Scientist: The target is a monooxygenase from Sphingomonadaceae, and the site spans a helix and neighboring strands. The binder is a nanobody.

Target sequence: MSEMRIEAATFREVLGHYPTGVCVITAINAQGSPVGMVVGSFSSVSLDPPLVGFFPAANSSSWPQIEMAGHFCVNVLASDQTALCRQIAGPGDKFAGIEFSISEHGLPLLAGAMASIECQLESVTAAGDHFLVLGRVIKLEAHRQTDPMLFFRGRYGGFADAA

Starting nanobody: QVQLQESGGGLVQPGGSLRLSCAASGLTFNSYAMGWFRQAPGKEREFVAMITLSGGSTDYADSVKGRFTISRDNGKNTVYLQMDSLKPEDTAVYYCAALKNSPREYRYPSAYDSWGQGTQVTVSS

Computed backbone of the complex, before any changes:
């Protein structure tokens, strides 16, 4: 029996035509240190209860630490935060030289982020080689009136008005 | 109505093994971290092990580390405690517990939202 298989490269190429924003999910780990991961798969989910969602890879080294913390902040990145994004996504000391404050809920708020959405972990469901994560929003705030960072066809970019 | 029901306890000789199970109902299981606690006669309920919502992270009391393994099957709404190299000091009633809020406080019984009735484990020489 012949089995149809979608090649990973084709999957990524086609899905790359759907633009996303870029967020950094932050928390404080069990050792008291900041941890974070870059996601483009963030979405609003529900108004009542107030839910948001994203899809971390099941093999992420950062997600288990965020899951253990049980609460997290979604930091919506501005177009001028490309260096921060690449550093968090890359190897090494992810938070070296990165400015952040600690919220009243004990969560890292990245300096310069357009918005912060603080969440309690609501649920985690297996979704193939990823998880579907829901967060229940406990506080959200817009900080900067500026252009967002966008991810499109494997490249970081900015917003331009249609006019 | 949330219900947690432990099973698998019993009498075992030192060095033996038991596997405890805790079946959960009345809750969205993948929204809870799960823990095992134990209480020996005349002692306070003490932390044994915890596992995160997805099963990606675990923690153990020093007294059981390397001998006990917590696991979960979210498809069966069940958490397990594999207990190997059992000692008389492990004799206790073992309780399964569910925690939705404040996972960092998971070592304290007061942090947990729901509890099972317990299952007796007796390790006798």

Colleague: Every structure and binding outcome here comes from a prediction model, not from measurement. Numbering runs sequentially along each chain, with no antibody scheme. The binder's CDR1 meets the target strand around Val124, CDR2 touches that strand and the helix at Glu67 and Met68, and CDR3 reaches target Gly70 and Glu122.

Scientist: The first trial makes the binder replacements Thr52→Arg/Ser102→Ala/Pro103→Leu. What happens?

Colleague: It comes out behind in the prediction, so the starting design stays. Thr52 originally hydrogen-bonds to target Glu67, Ser102 grazes Gln120, and Pro103 rests on Ala69 and Gly70. Arginine may be too long for its place, but the variant has no reliable pose to check.

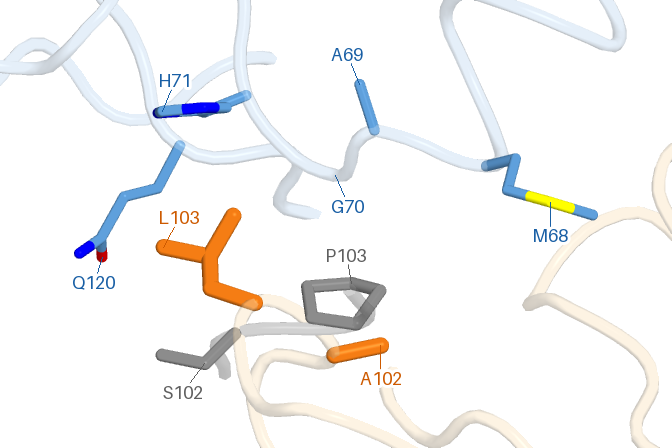
Pro103→Leu and Ser102→Ala near target Ala69, Gly70 and Gln120, with old side chains gray, new ones orange and target residues blue. The close-ups each come from a single predicted structure, whose polar contacts are dashed; the description keeps to bonds found in a majority of the models.

Scientist: What about Gly56→Val in CDR2?

Colleague: It is far more likely to bind, by the model, and becomes the best design so far. Glycine hardly reaches target Pro64 and Glu67, whereas valine sits against Pro64 and Phe131. Covering that nonpolar patch probably outweighs the loss of binder Leu53's backbone hydrogen bond to Glu67.

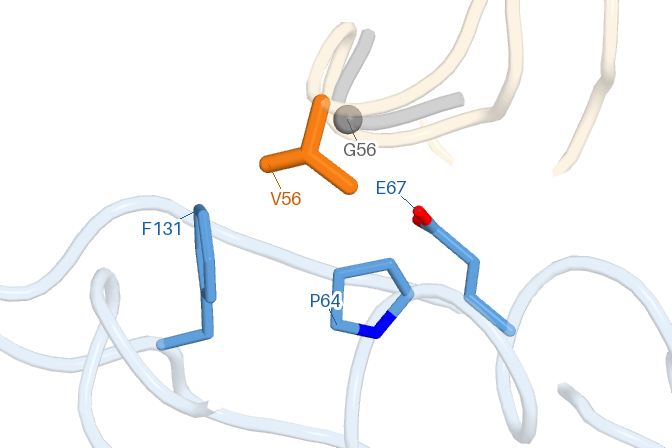
Gly56→Val beside target Pro64, Glu67 and Phe131.

Scientist: With Val56 in place, how does Leu53→Met/Lys100→Arg fare?

Colleague: The pair is computed to be favorable and is kept. Met53 retains leucine's contacts with target Leu121, Ser123 and Val124, and regains the backbone bond to Glu67. Lys100 only brushes target Glu122 by this stage, while Arg100 forms a salt bridge with it, despite the target's positive Arg136 nearby. Either replacement could account for the gain.

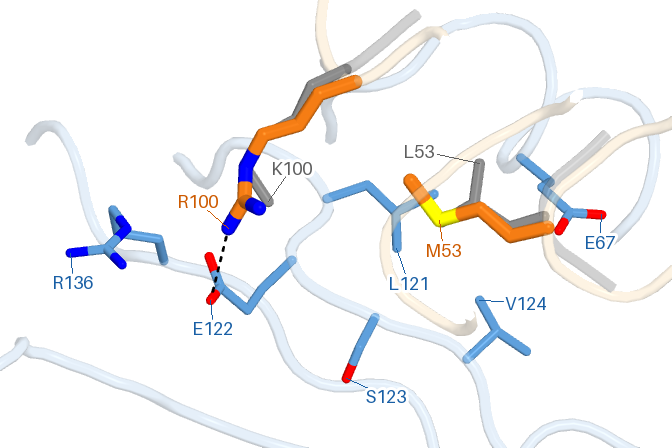
Leu53→Met/Lys100→Arg with target Glu67, Leu121 through Val124, and Arg136.

Scientist: And Thr52→Val/Ser54→Val/Tyr106→Phe?

Colleague: That falls far behind in the prediction. Each replacement removes a hydroxyl. Those of Thr52 and Ser54 hydrogen-bond to target Glu67, while Tyr106 lies against Met68. Depriving the carboxylate of its partners is a plausible cause, though the new pose is uncertain.

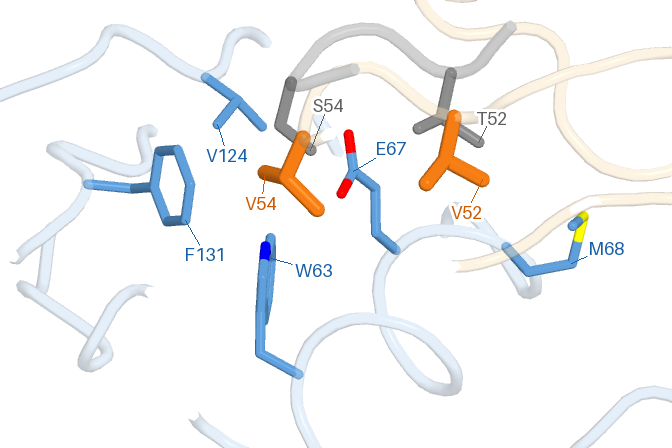
Ser54→Val and Thr52→Val near target Glu67, Met68 and Phe131.

Scientist: What does Ser31→Gln/Val56→Leu do?

Colleague: Predicted binding is about level, so neither is adopted. Position 31 trades a hydrogen bond to target Glu122's backbone for packing against Ser123. Leucine covers target Pro64 and Phe131 as valine does, so its extra carbon may add little.

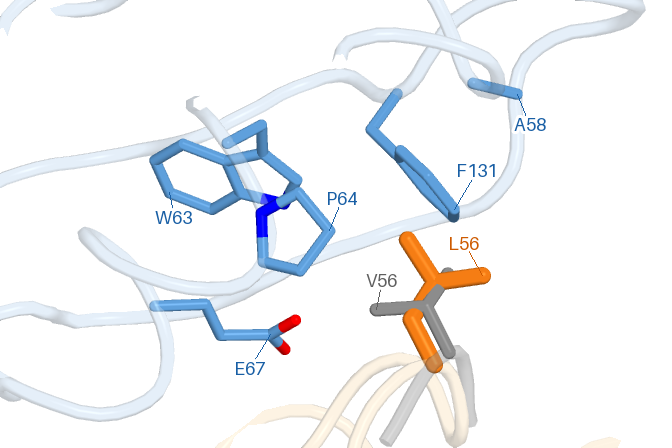
Val56→Leu with target Trp63, Pro64 and Phe131.

Scientist: How about Ser31→Thr/Arg100→Leu/Pro103→Tyr?

Colleague: The model makes this much less likely to bind and cannot place it reliably. Ser31 and Arg100 both engage target Glu122 beforehand, and Pro103 touches Gly70. Leucine cannot form the salt bridge, which may be part of the cost.

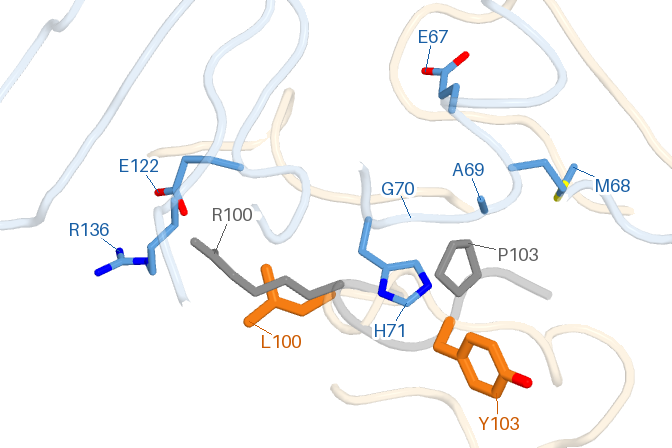
Pro103→Tyr and Arg100→Leu, laid onto the earlier design's pose, near target Gly70 and Glu122.

Scientist: The next trial is Ser102→Asn/Pro103→Phe/Tyr106→Arg, all in CDR3.

Colleague: It comes out ahead in the prediction, and all three carry forward. Where proline touches only target Gly70, phenylalanine spreads across Met68, Ala69 and Gly70. Arg106 keeps tyrosine's contact with Met68, and Asn102 just reaches target Gln120. Binder Ser57 also gains a hydrogen bond to target Pro64's backbone. Broader coverage of the helix may help, but no replacement is isolated.

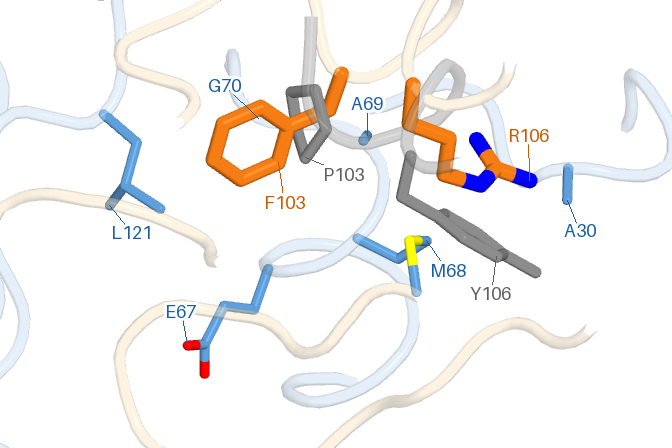
Pro103→Phe and Tyr106→Arg beside target Met68, Ala69 and Gly70.

Scientist: What follows from Ser57→Arg alone?

Colleague: It is computed to be strongly unfavorable. Arginine lies against target Pro64 and Met68 but loses serine's hydrogen bond to the Pro64 backbone. A short polar side chain seems to suit this close approach better.

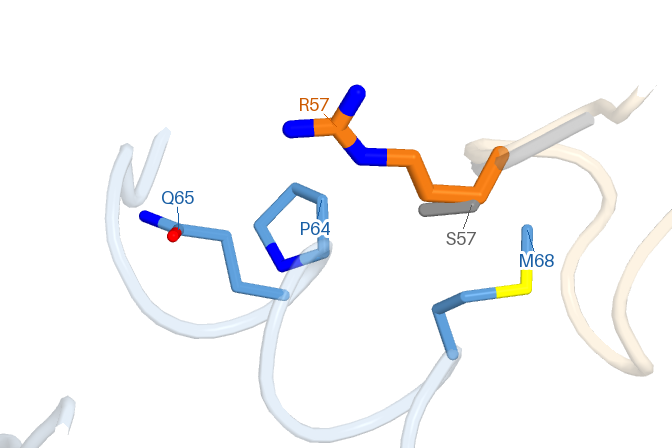
Ser57→Arg with target Pro64, Gln65 and Met68.

Scientist: And Met53→Leu/Asn101→Gly/Glu105→Arg?

Colleague: The prediction puts it far behind the best design so far. Position 53 loses its backbone bond to target Glu67 and its packing against Glu122 and Val124. Gly101 merely skims target Gln120, where asparagine rests, and position 105 has no steady contact either way. A looser fit along the strand may be responsible.

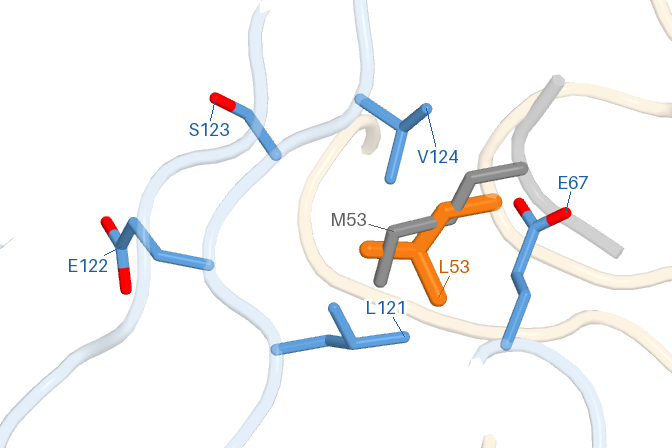
Met53→Leu with target Glu67 and Leu121 through Val124.

Scientist: How does Ser54→Asn/Arg100→His compare?

Colleague: Binding is much less likely, by the model, with no dependable pose. Ser54 holds target Glu67 through both backbone and side chain, and asparagine may not match that geometry. Histidine, shorter than arginine and mostly neutral, is probably a poorer partner for target Glu122.

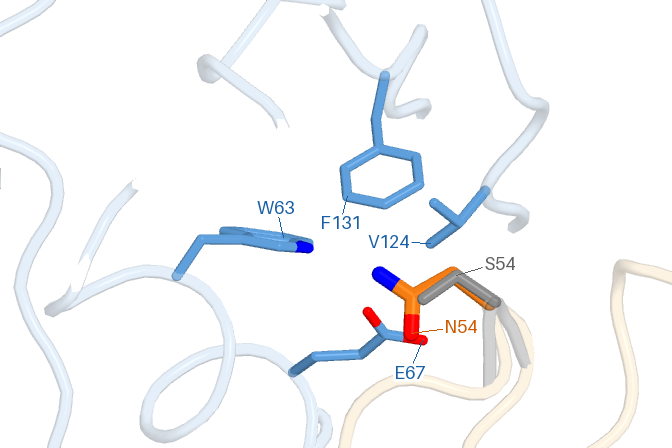
Ser54→Asn, laid onto the earlier design's pose, near target Glu67, Val124 and Phe131.

Scientist: What about Ser31→Gly/Arg100→Ala/Arg106→Asp?

Colleague: The computed effect is very unfavorable. Gly31 and Ala100 give up the hydrogen bonds to target Glu122's backbone, and the salt bridge goes too. Asp106 loses arginine's contact with target Met68. All three are apparently too short to do their predecessors' work.

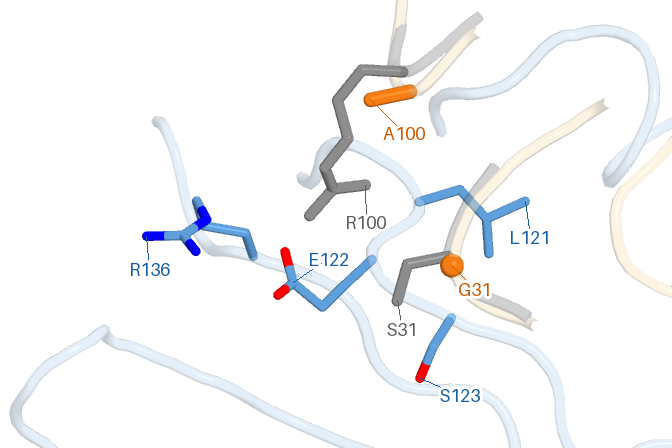
Arg100→Ala and Ser31→Gly near target Glu122, Ser123 and Arg136.

Scientist: What comes of Val56→Leu/Phe103→Leu?

Colleague: It trails by a wide margin in the prediction. Leu56 keeps target Pro64 and exchanges Glu67 for Phe131, while Leu103 keeps Met68 but loses Ala69 and Gly70. Since Leu56 also appears in the earlier level trial, suspicion falls on the missing ring, although the surrounding sequence differs.

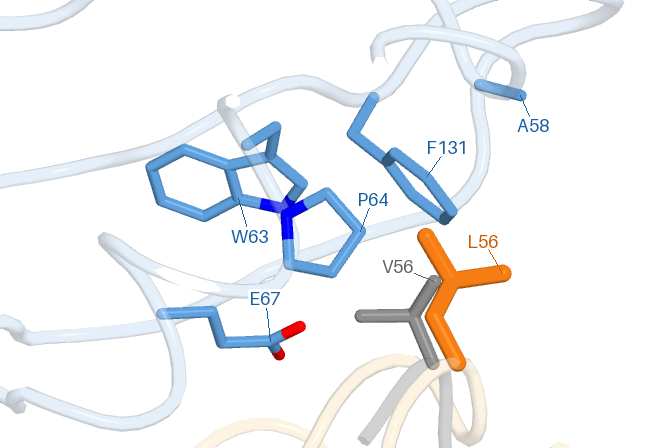
Val56→Leu beside target Pro64, Glu67 and Phe131.

Scientist: And Ser54→Thr/Thr58→Ser/Asp59→Ser in CDR2?

Colleague: This is far less likely to bind, by the model, and its placement is unresolved. Thr58 and Asp59 only graze target Met68, whereas Ser54 nestles among Glu67, Val124 and Phe131. Threonine keeps a hydroxyl, but its methyl may crowd that spot. The other replacements could also contribute.

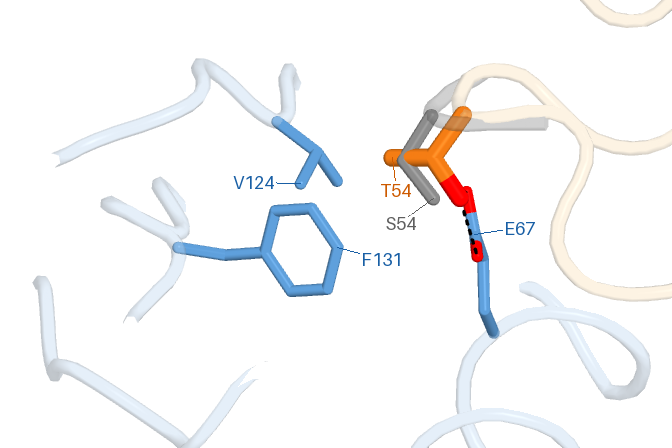
Ser54→Thr with target Glu67, Val124 and Phe131.

Scientist: How does Met53→Arg/Thr58→Val/Asn101→Thr do?

Colleague: It is computed to be highly unfavorable, without a trustworthy pose. Met53 lies along target Leu121 through Val124, where a charged group may be hard to bury. Changing Asn101, which touches target Gln120, or the peripheral Thr58 could matter too.

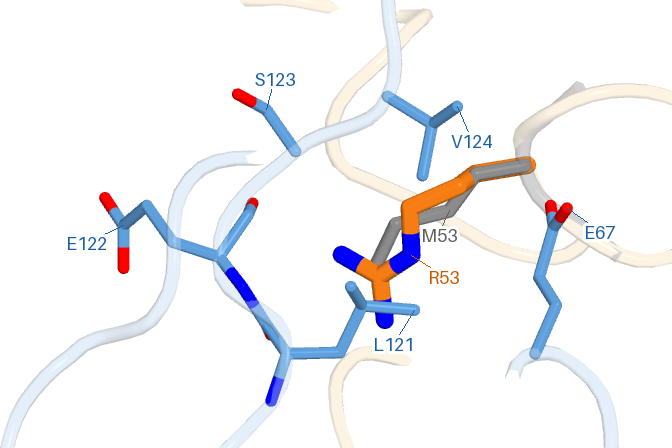
Met53→Arg, laid onto the earlier design's pose, with target Glu67 and Leu121 through Val124.

Scientist: What happens with Arg100→Lys/Phe103→Tyr?

Colleague: The variant comes out behind in the prediction. Lysine keeps the salt bridge to target Glu122 but lacks arginine's hydrogen bond to its backbone. Tyrosine covers the same target residues as phenylalanine. The lost bond or the added hydroxyl might explain the setback.

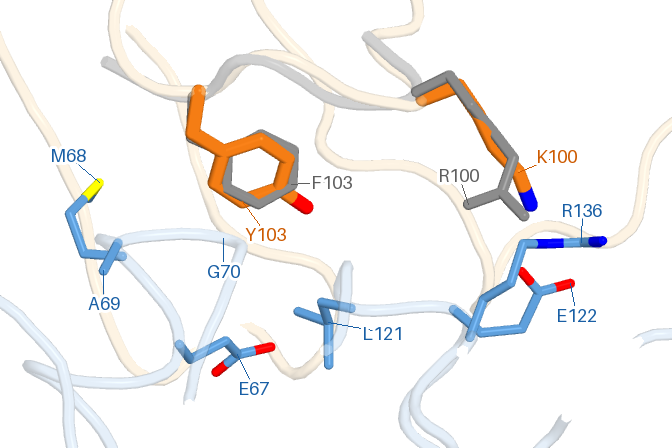
Arg100→Lys/Phe103→Tyr near target Met68, Ala69, Gly70 and Glu122.

Scientist: And Ser54→Tyr by itself?

Colleague: Predicted binding drops sharply. Tyrosine reaches target Thr125 and Ala126, hydrogen-bonding to the latter's backbone, but forfeits both of serine's bonds to Glu67. Binder Asn30 and Ser31 also lose their hydrogen bonds to the strand, suggesting that the bulky ring shifts the nanobody.

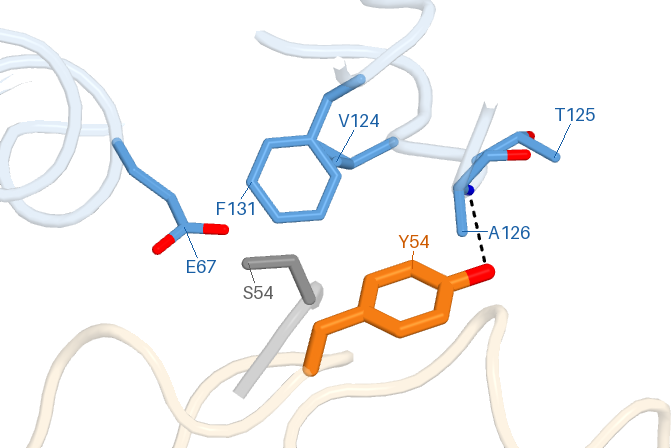
Ser54→Tyr with target Glu67, Val124, Thr125, Ala126 and Phe131.

Scientist: Which design is best overall?

Colleague: The one carrying Leu53→Met/Gly56→Val/Lys100→Arg/Ser102→Asn/Pro103→Phe/Tyr106→Arg. It comes out far ahead of the start in the prediction, with a confidently modelled interface.

Final nanobody: QVQLQESGGGLVQPGGSLRLSCAASGLTFNSYAMGWFRQAPGKEREFVAMITMSGVSTDYADSVKGRFTISRDNGKNTVYLQMDSLKPEDTAVYYCAALRNNFRERRYPSAYDSWGQGTQVTVSS

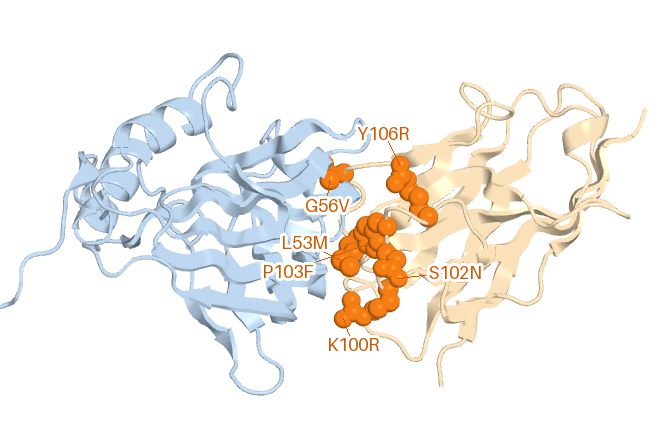
The whole final complex, with the target pale blue, the binder pale orange and side chains that differ from the start as orange spheres.

Scientist: So what does this target want from a binder?

Colleague: Along the helix, the predictions favor small hydroxyl side chains on the binder: Thr52 and Ser54 for target Glu67, and Ser57 for the Pro64 backbone. They also favor nonpolar cover, with Val56 on target Pro64, the clearest single gain, Met53 along the strand, and Phe103 over Met68 through Gly70. Binder Met50 and Arg106 add packing against Met68. On the strand, binder Asn30 and Ser31 supply hydrogen bonds, and Arg100 engages both the charge and the backbone of target Glu122.

The predictions most directly disfavor bulky replacements at binder positions 54 and 57. Less certainly, because the evidence comes from combined replacements, they argue against removing Thr52's hydroxyl, putting arginine at 53, shortening Arg100 or giving up the ring at 103.